Side-chain swaps in a minibinder for an RNA ribose methyltransferase domain

The target is an RNA 2-O ribose methyltransferase substrate binding domain-containing protein from Bacteroidota.

Target sequence: MISKNEIKYIQSLYHKKTRDKENVFIVEGQKMVTELFQSNFGIKKVYATEKYVVPEWYSSAVTMISDIELGKMSRLETPNQVLAVVEKKQQQQRIDTEQIILALDGIQDPGNLGTIIRIADWFGIQQIVASQDSADCYNPKTVQATMGSIFRVDVQYLDLNNFLSQSKTKILGALLNGNNVLQHSSISKGILVIGNESKGIRENIKPYINEAVSIPAFGKAESLNAAVATGIILSHLIKK

Starting binder: SFPNFVEDGRVDWLFAALQLYRMATSPEYSTPEDRAFFADNIPRVQDPRDAQRILQEILDEYAARRAAR

The predicted pose of the binder on its target:
């Protein structure tokens, strides 16, 4: 049984200001928390109902709660057994330019960001850099949309213009009228820039693009979802 | 190859879209007419609200087209 103040604290973590002040984020649900336990992320607290099987090495630290208490803390439409408070990963890691880096120019939808993190993880991309105005990767909607990939893919927020201007590796951009990506050879390193959902790659970023790539038109439909486009491009750039 | 897009009996809209893309671009899986069919349907599964029903409709339409040949 947990106090009203503890429930109120958890509820406050759905606000970015509180998460930033506490340097934590929320992970919800059986699958996500099970992946958390297999990660190197620091766990502040785990709240679990009797339905969730906690690893033996953590069992003395878990806070057992009722379904009613979980319902008060959770923002999921259907609360799912367990909720964790997790320490944010520090963004002080150096960027390894001998690998493929995904660069996000103003990806502002939390769901899209989470989905792009999933795609990066699938292709073995460990490093994402994002413009400061991109969605917060620790936004609860983003975290849930990663389906666990948040624990394996590093997301760093930086001045994208400055980062690209200083880069010595090849910079590819997903642009209209670029080279047909279906014909592109595999790469082992480089930066792939994905643009804003409505504006594409913005004008201050375009000068840094060494090579424009595009997905050939598919009928008369508007643009593809940003994550789908990213997945298609990566499937041609990354050799199995 | 993309991840399994069925989890807990539900279709993952993202990987369904990527699977349709593969079918639209792989000569091993389809004729030019079939590739156009899959390509035209990619936008329909990018709506996460009902991807499972929409994908089933697409597969039923495909089966009907194959049977008519």
């Amino acid at each position: 049984m947990i106090s009203k103040n503890e429930i109120k604290y958890i509820q406050s973590l759905y606000h970015k200001k509180t998460r930033d002040k506490e340097n934590v984020f929320i992970v919800e649900g059986q699958k996500m928390v099970t992946e958390l336990f297999q990660s190197n992320f620091g766990i502040k607290k785990v709240y679990a109902t009797e339905k969730y099987v906690v690893p033996e090495w953590y069992s003395s630290a878990v806070t057992m709660i009722s379904d009613i208490e979980l319902g008060k803390m959770s923002r999921l439409e259907t609360p799912n057994q367990v909720l964790a408070v997790v320490e944010k990963k520090q963004q002080q890691q150096r960027i390894d330019t001998e690998q493929i880096i995904l660069a996000l120019d103003g990806i502002q939808d939390p769901g899209n960001l989470g989905t792009i993190i999933r795609i990066a993880d699938w292709f073995g991309i460990q490093q994402i850099v994002a413009s400061q105005d991109s969605a917060d990767c620790y936004n609860p909607k983003t975290v849930q949309a990663t389906m666990g990939s948040i624990f394996r893919v590093d997301v760093q927020y930086l001045d994208l213009n400055n980062f690209l201007s200083q880069s010595k590796t090849k910079i590819l951009g997903a642009l209209l009228n670029g080279n047909n990506v279906l014909q592109h050879s595999s790469i082992s390193k480089g930066i792939l820039v994905i643009g804003n959902e409505s504006k594409g790659i913005r004008e201050n970023i375009k000068p840094y693009i060494n090579e424009a790539v595009s997905i050939p038109a598919f009928g008369k439909a508007e643009s593809l979802n940003a994550a789908v486009a990213t997945g298609i491009i990566l499937s041609h750039l990354i050799k199995k | 190859s993309f991840p399994n897009f069925v989890e807990d009996g539900r279709v993952d809209w993202l990987f369904a879209a990527l699977q349709l893309y593969r079918m639209a671009t792989s000569p091993e899986y389809s004729t030019p007419e079939d590739r156009a069919f899959f390509a035209d349907n990619i936008p329909r599964v990018q709506d996460p609200r009902d991807a499972q029903r929409i994908l089933q409709e697409i597969l039923d339409e495909y089966a009907a087209r194959r049977a008519a040949r």

Every structure and every effect on binding described here comes from computation, not experiment.

The first round tries Q46M in the binder's second helix. Gln46 lies against the target's Leu224, Asn225 and Val228 and hydrogen-bonds to the Asn225 backbone. Compared with the starting design, the swap produces looser predicted binding. The variant cannot be placed reliably, but methionine lacks an amide, so losing that hydrogen bond is a plausible cause.

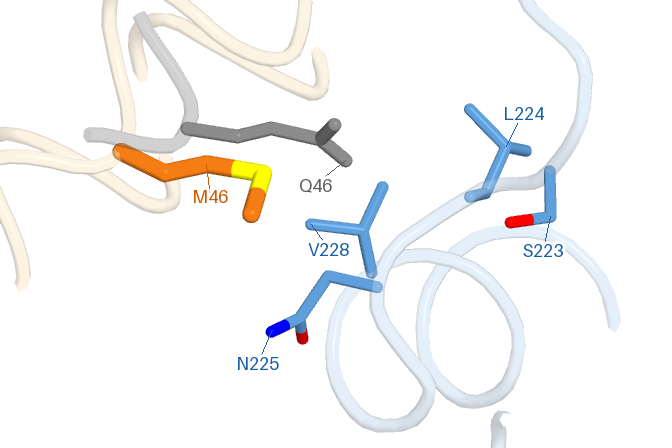
Q46M beside target Leu224, Asn225 and Val228, with the old side chain gray, the new one orange and target residues blue. Dashes in these pictures mark polar contacts in a single prediction; the text counts only contacts that most of the models share.

Next comes A39W, in the same helix, where the binder's Ala39 touches only the target's Phe218. The swap seems to enhance predicted affinity greatly, and this becomes the best design so far. Trp39 spreads across the target loop at Ile215, Ala217, Phe218, Gly219 and Ala221, and hydrogen-bonds to the Ala221 backbone. The broad indole probably fills space that a methyl group leaves empty.

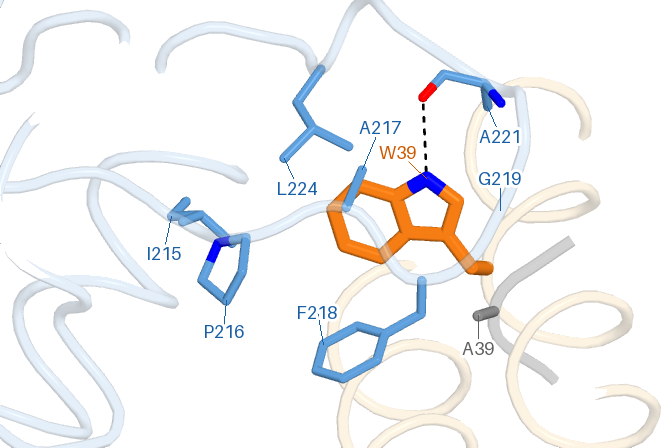
A39W with the target loop from Ile215 to Leu224.

E7M alters the binder's N-terminal loop, where Glu7 forms a salt bridge with target Lys31 and rests on Met147. In the model, it leaves the binder about as sticky as the best design so far, and Glu7 stays. Met7 only grazes Lys31, which suggests that the salt bridge contributes little.

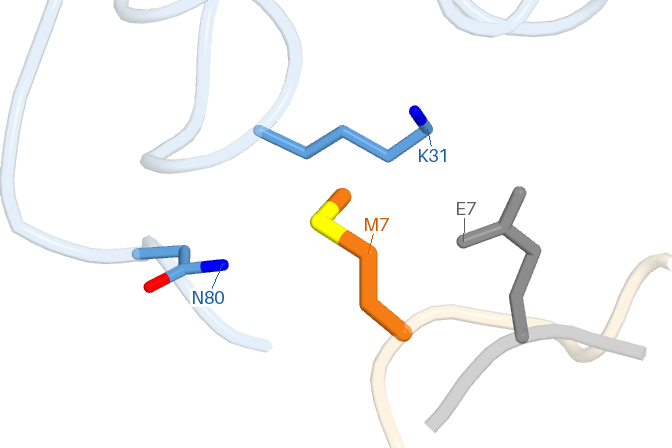
E7M near target Lys31 and Asn80, with the old binder laid onto the new pose.

W39T replaces the binder tryptophan that covers the target loop from Ile215 to Ala221. Predicted binding goes down, so Trp39 is kept. Threonine reaches only Phe218, as alanine did, and the hydrogen bond to Ala221 disappears. Both small residues appear too short for this site.

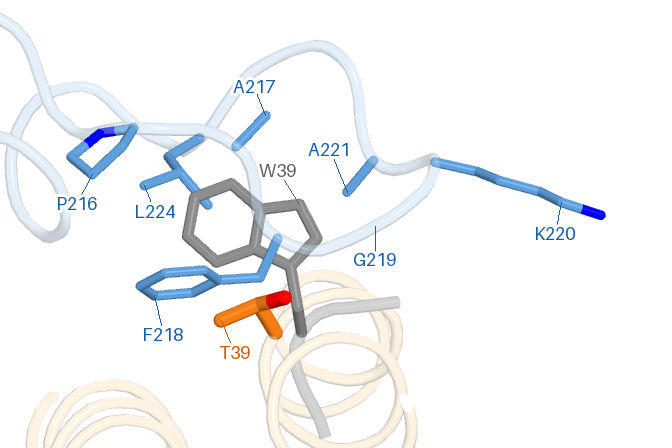
W39T facing target Ala217, Phe218, Gly219 and Ala221.

Y21K is in the binder's first helix, where Tyr21 leans on target Ile232 and hydrogen-bonds to His236. Against the best design so far, it produces much looser predicted binding. No dependable pose emerges. Presumably a flexible, charged lysine replaces neither the ring's packing nor the precisely placed hydroxyl.

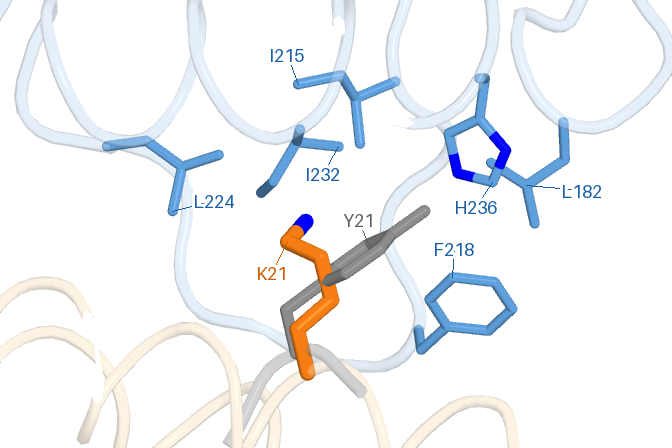
Y21K near target Ile232 and His236, with the variant laid onto the earlier design's pose.

The next round combines E7R and A17Y. Binder Glu7 pairs with target Lys31 and touches Met147, while Ala17, in the first helix, sits against Val228. Together the swaps seem to diminish predicted affinity sharply. The pose is too uncertain to read. Arginine might repel Lys31, and tyrosine might crowd Val228, but neither swap is tested alone.

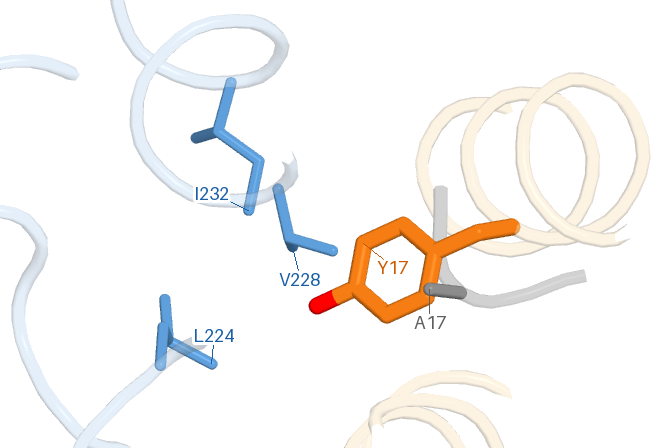
A17Y with target Leu224, Val228 and Ile232.

P3V and Y21F also come together. Pro3, in the binder's N-terminal loop, rests on target Trp122, and Tyr21 contacts Ile232 and His236. The pair renders the modelled binder far less sticky than the best design so far. Val3 finds no lasting contact, while Phe21 nestles against Leu182, Ile215 and Ile232 without the His236 hydrogen bond. This round cannot separate the two losses.

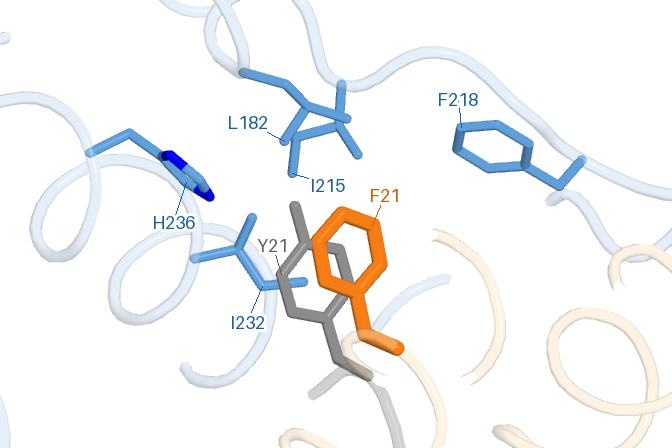
Y21F among target Leu182, Ile215, Ile232 and His236.

S1V changes the binder's first residue, which has no persistent contact with the target. Predicted binding moves neither up nor down appreciably, and Ser1 stays. Val1 merely brushes target Phe123 and Lys240, probably too lightly to matter at a chain end.

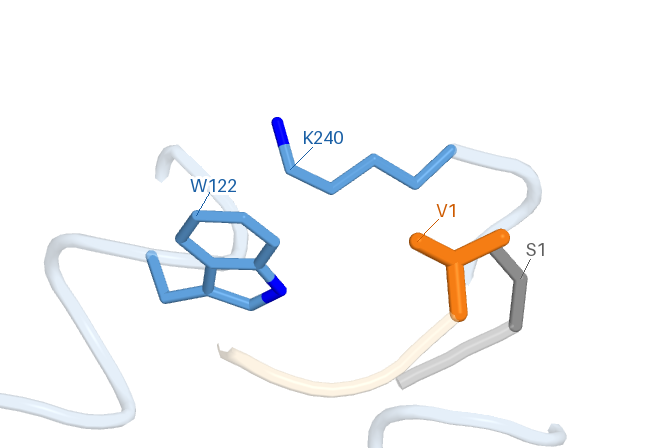
S1V near target Trp122 and Lys240.

Now Y21F is tried alone, removing just the hydroxyl that links binder Tyr21 to target His236. Relative to the best design so far, it produces much looser predicted binding. Phe21 again meets Leu182, Ile215 and Ile232. The pose shifts, bringing the binder's N-terminus to target Tyr14, Arg75 and Glu77 and breaking the salt bridge from binder Asp12 to Arg118. Since both phenylalanine and lysine fare badly, the hydroxyl's bond to His236 is likely important, and P3V is not needed to explain the earlier drop.

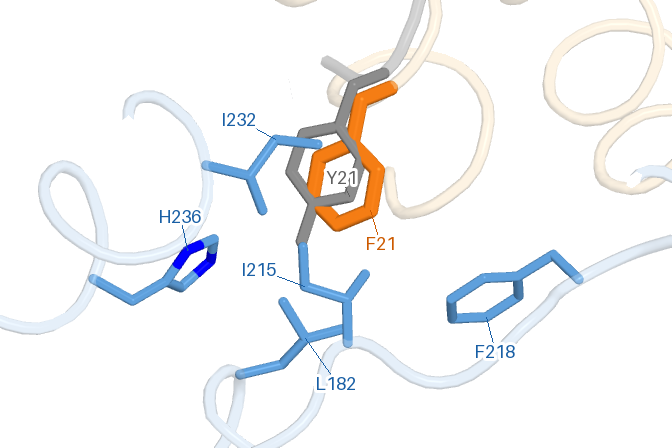
Y21F with target Phe218, Ile232 and His236.

L14I is paired with A63V. Leu14, in the binder's first helix, contacts target Thr115, Arg118, Ala227 and Val228, while Ala63, in the third, has no steady partner on the target. The pair seems to enhance predicted affinity, and both swaps are carried forward in the new best design so far. Ile14 trades Arg118 for Ile119, and Val63 stays clear of the interface. The branched isoleucine may suit this largely nonpolar patch, though neither swap is isolated. The pose also shifts, with binder Phe2 meeting Tyr14 and bonding backbone to backbone with Arg75, and Asp12 leaving Arg118. Y21F caused a similar shift, so that movement alone is unlikely to explain the gain.

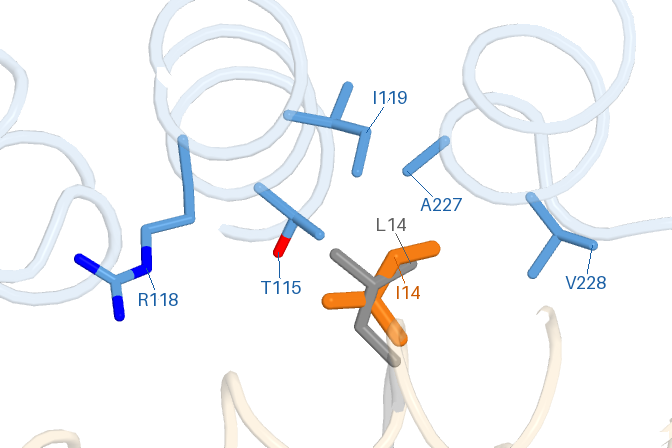
L14I among target Thr115, Arg118, Ile119, Ala227 and Val228.

I54G falls in the binder's third helix, where Ile54 makes no regular contact with the target. It renders the binder less sticky in the model and is dropped. Gly54 touches no target residue either, yet binder Phe2 loses its backbone bonds to Arg75 and Glu77. Glycine may weaken the helix and its packing, affecting the interface indirectly.

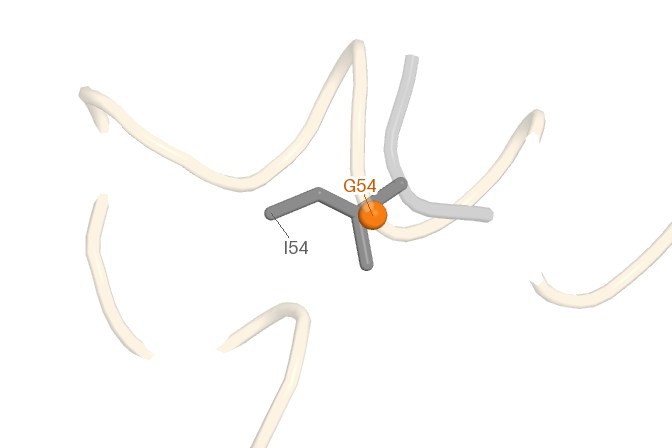
I54G, with no target residue close enough to draw.

T25V and A51S follow. Thr25, in the binder's first helix, touches target Leu182 and Phe218, and Ala51, in the third, lies off the interface. Predicted binding holds roughly level, and neither swap is kept. Val25 retains Phe218 but loses Leu182, Ser51 gains no partner, and the N-terminal loop exchanges some contacts. Valine's similar shape may be enough here.

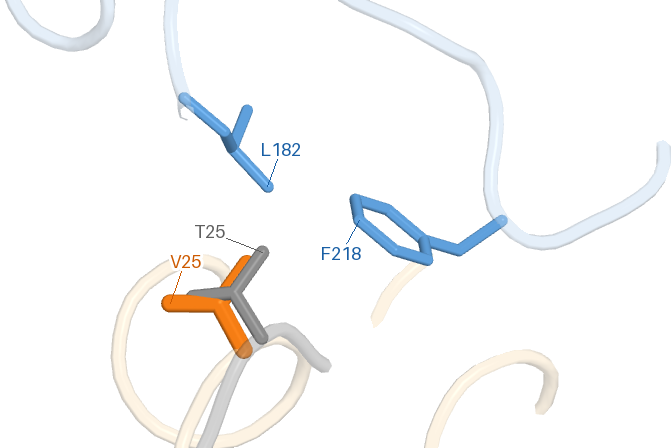
T25V beside target Leu182 and Phe218.

M23D, in the binder's first helix, is then combined with I54G. Neither Met23 nor Ile54 consistently touches the target. Compared with the best design so far, the pair produces much looser predicted binding. There is no trustworthy pose to inspect. The loss exceeds that from I54G alone, so aspartate probably adds harm, perhaps by putting a charge where the binder's helices pack together.

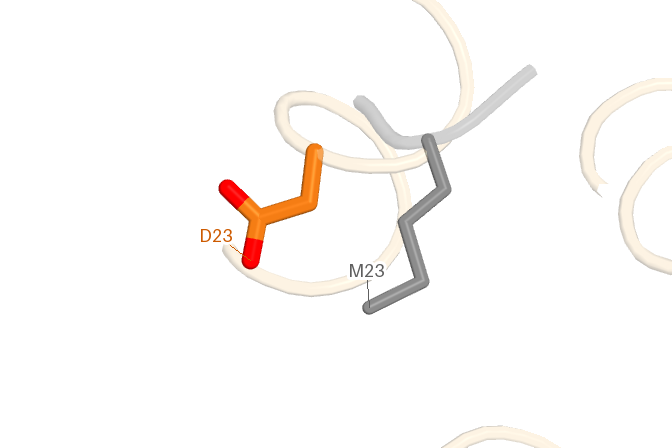
M23D, with no target residue within drawing range.

P43L sits in the binder's second helix, where Pro43 rests on target Ala221. It seems to diminish predicted affinity greatly. Leu43 only skims Ala221 and Ser223, and the pose shifts: binder Phe2 leaves Tyr14 and Arg75 for Ser235, and Asp12 regains Arg118. Proline's compact, rigid ring may shape this stretch of helix to fit the target loop.

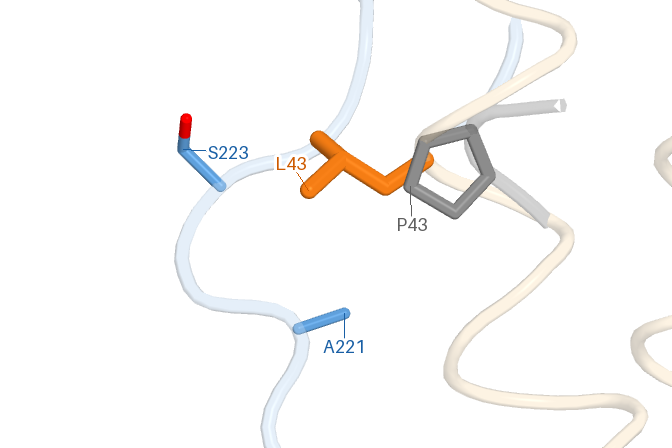
P43L next to target Ala221 and Ser223.

E57A and A64R both alter the binder's third helix, at positions without stable target contacts. The modelled binder is no more or less sticky than the best design so far, and neither swap is adopted. Both new residues remain off the interface, which probably explains the indifference, although contacts elsewhere rearrange.

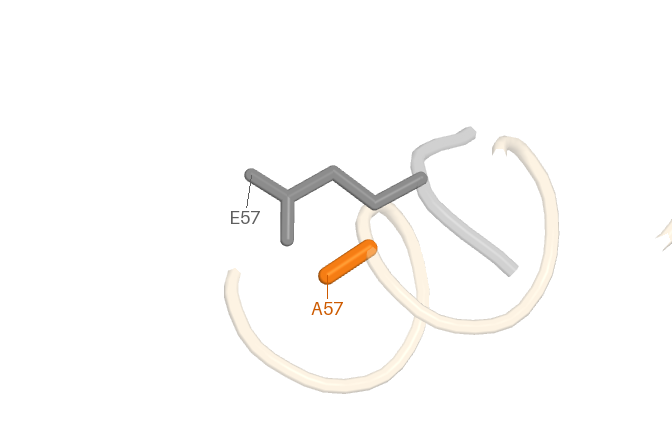
E57A, with the old binder laid onto the new pose and no target residue close enough to draw.

The best design overall carries A39W, L14I and A63V. It is predicted to bind far better than the start, and its interface is modelled with confidence.

Final binder: SFPNFVEDGRVDWIFAALQLYRMATSPEYSTPEDRAFFWDNIPRVQDPRDAQRILQEILDEYVARRAAR

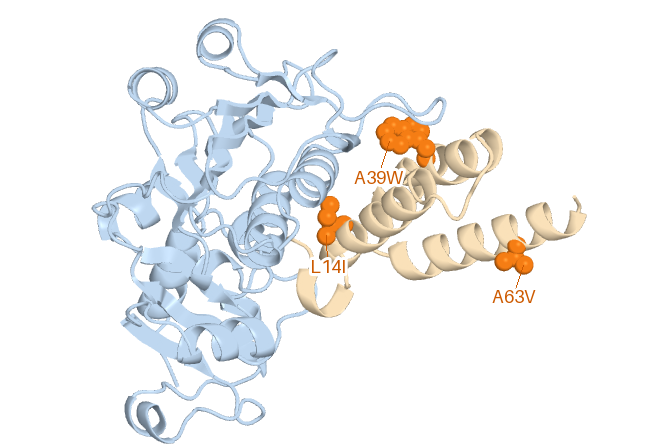
The final complex, with the target pale blue, the binder pale orange and side chains that differ from the start as orange spheres.

For this target, the predictions favor tryptophan at binder position 39, covering the Ile215 to Ala221 loop and bonding to its backbone, and tyrosine at 21, with its hydroxyl on His236. They also favor proline at 43 against Ala221 and glutamine at 46 for the Asn225 backbone. The binder's first helix presents nonpolar side chains, including Trp13, Ile14, Ala17 and Leu18, to the helical surface formed by target Thr115, Ile119, Val228 and Ile232. Isoleucine at 14 and a small residue at 17 are the safer choices, though both rest on paired swaps. The N-terminal loop makes broad contact in the final model, but its placement varies, and positions 1 and 7 each tolerate a nonpolar swap.

The predictions argue against small side chains at 39, losing the hydrogen-bonding groups at 21 or 46, and leucine at 43. Away from the interface, they disfavor glycine at 54 and probably aspartate at 23, where the binder's own fold may be at stake.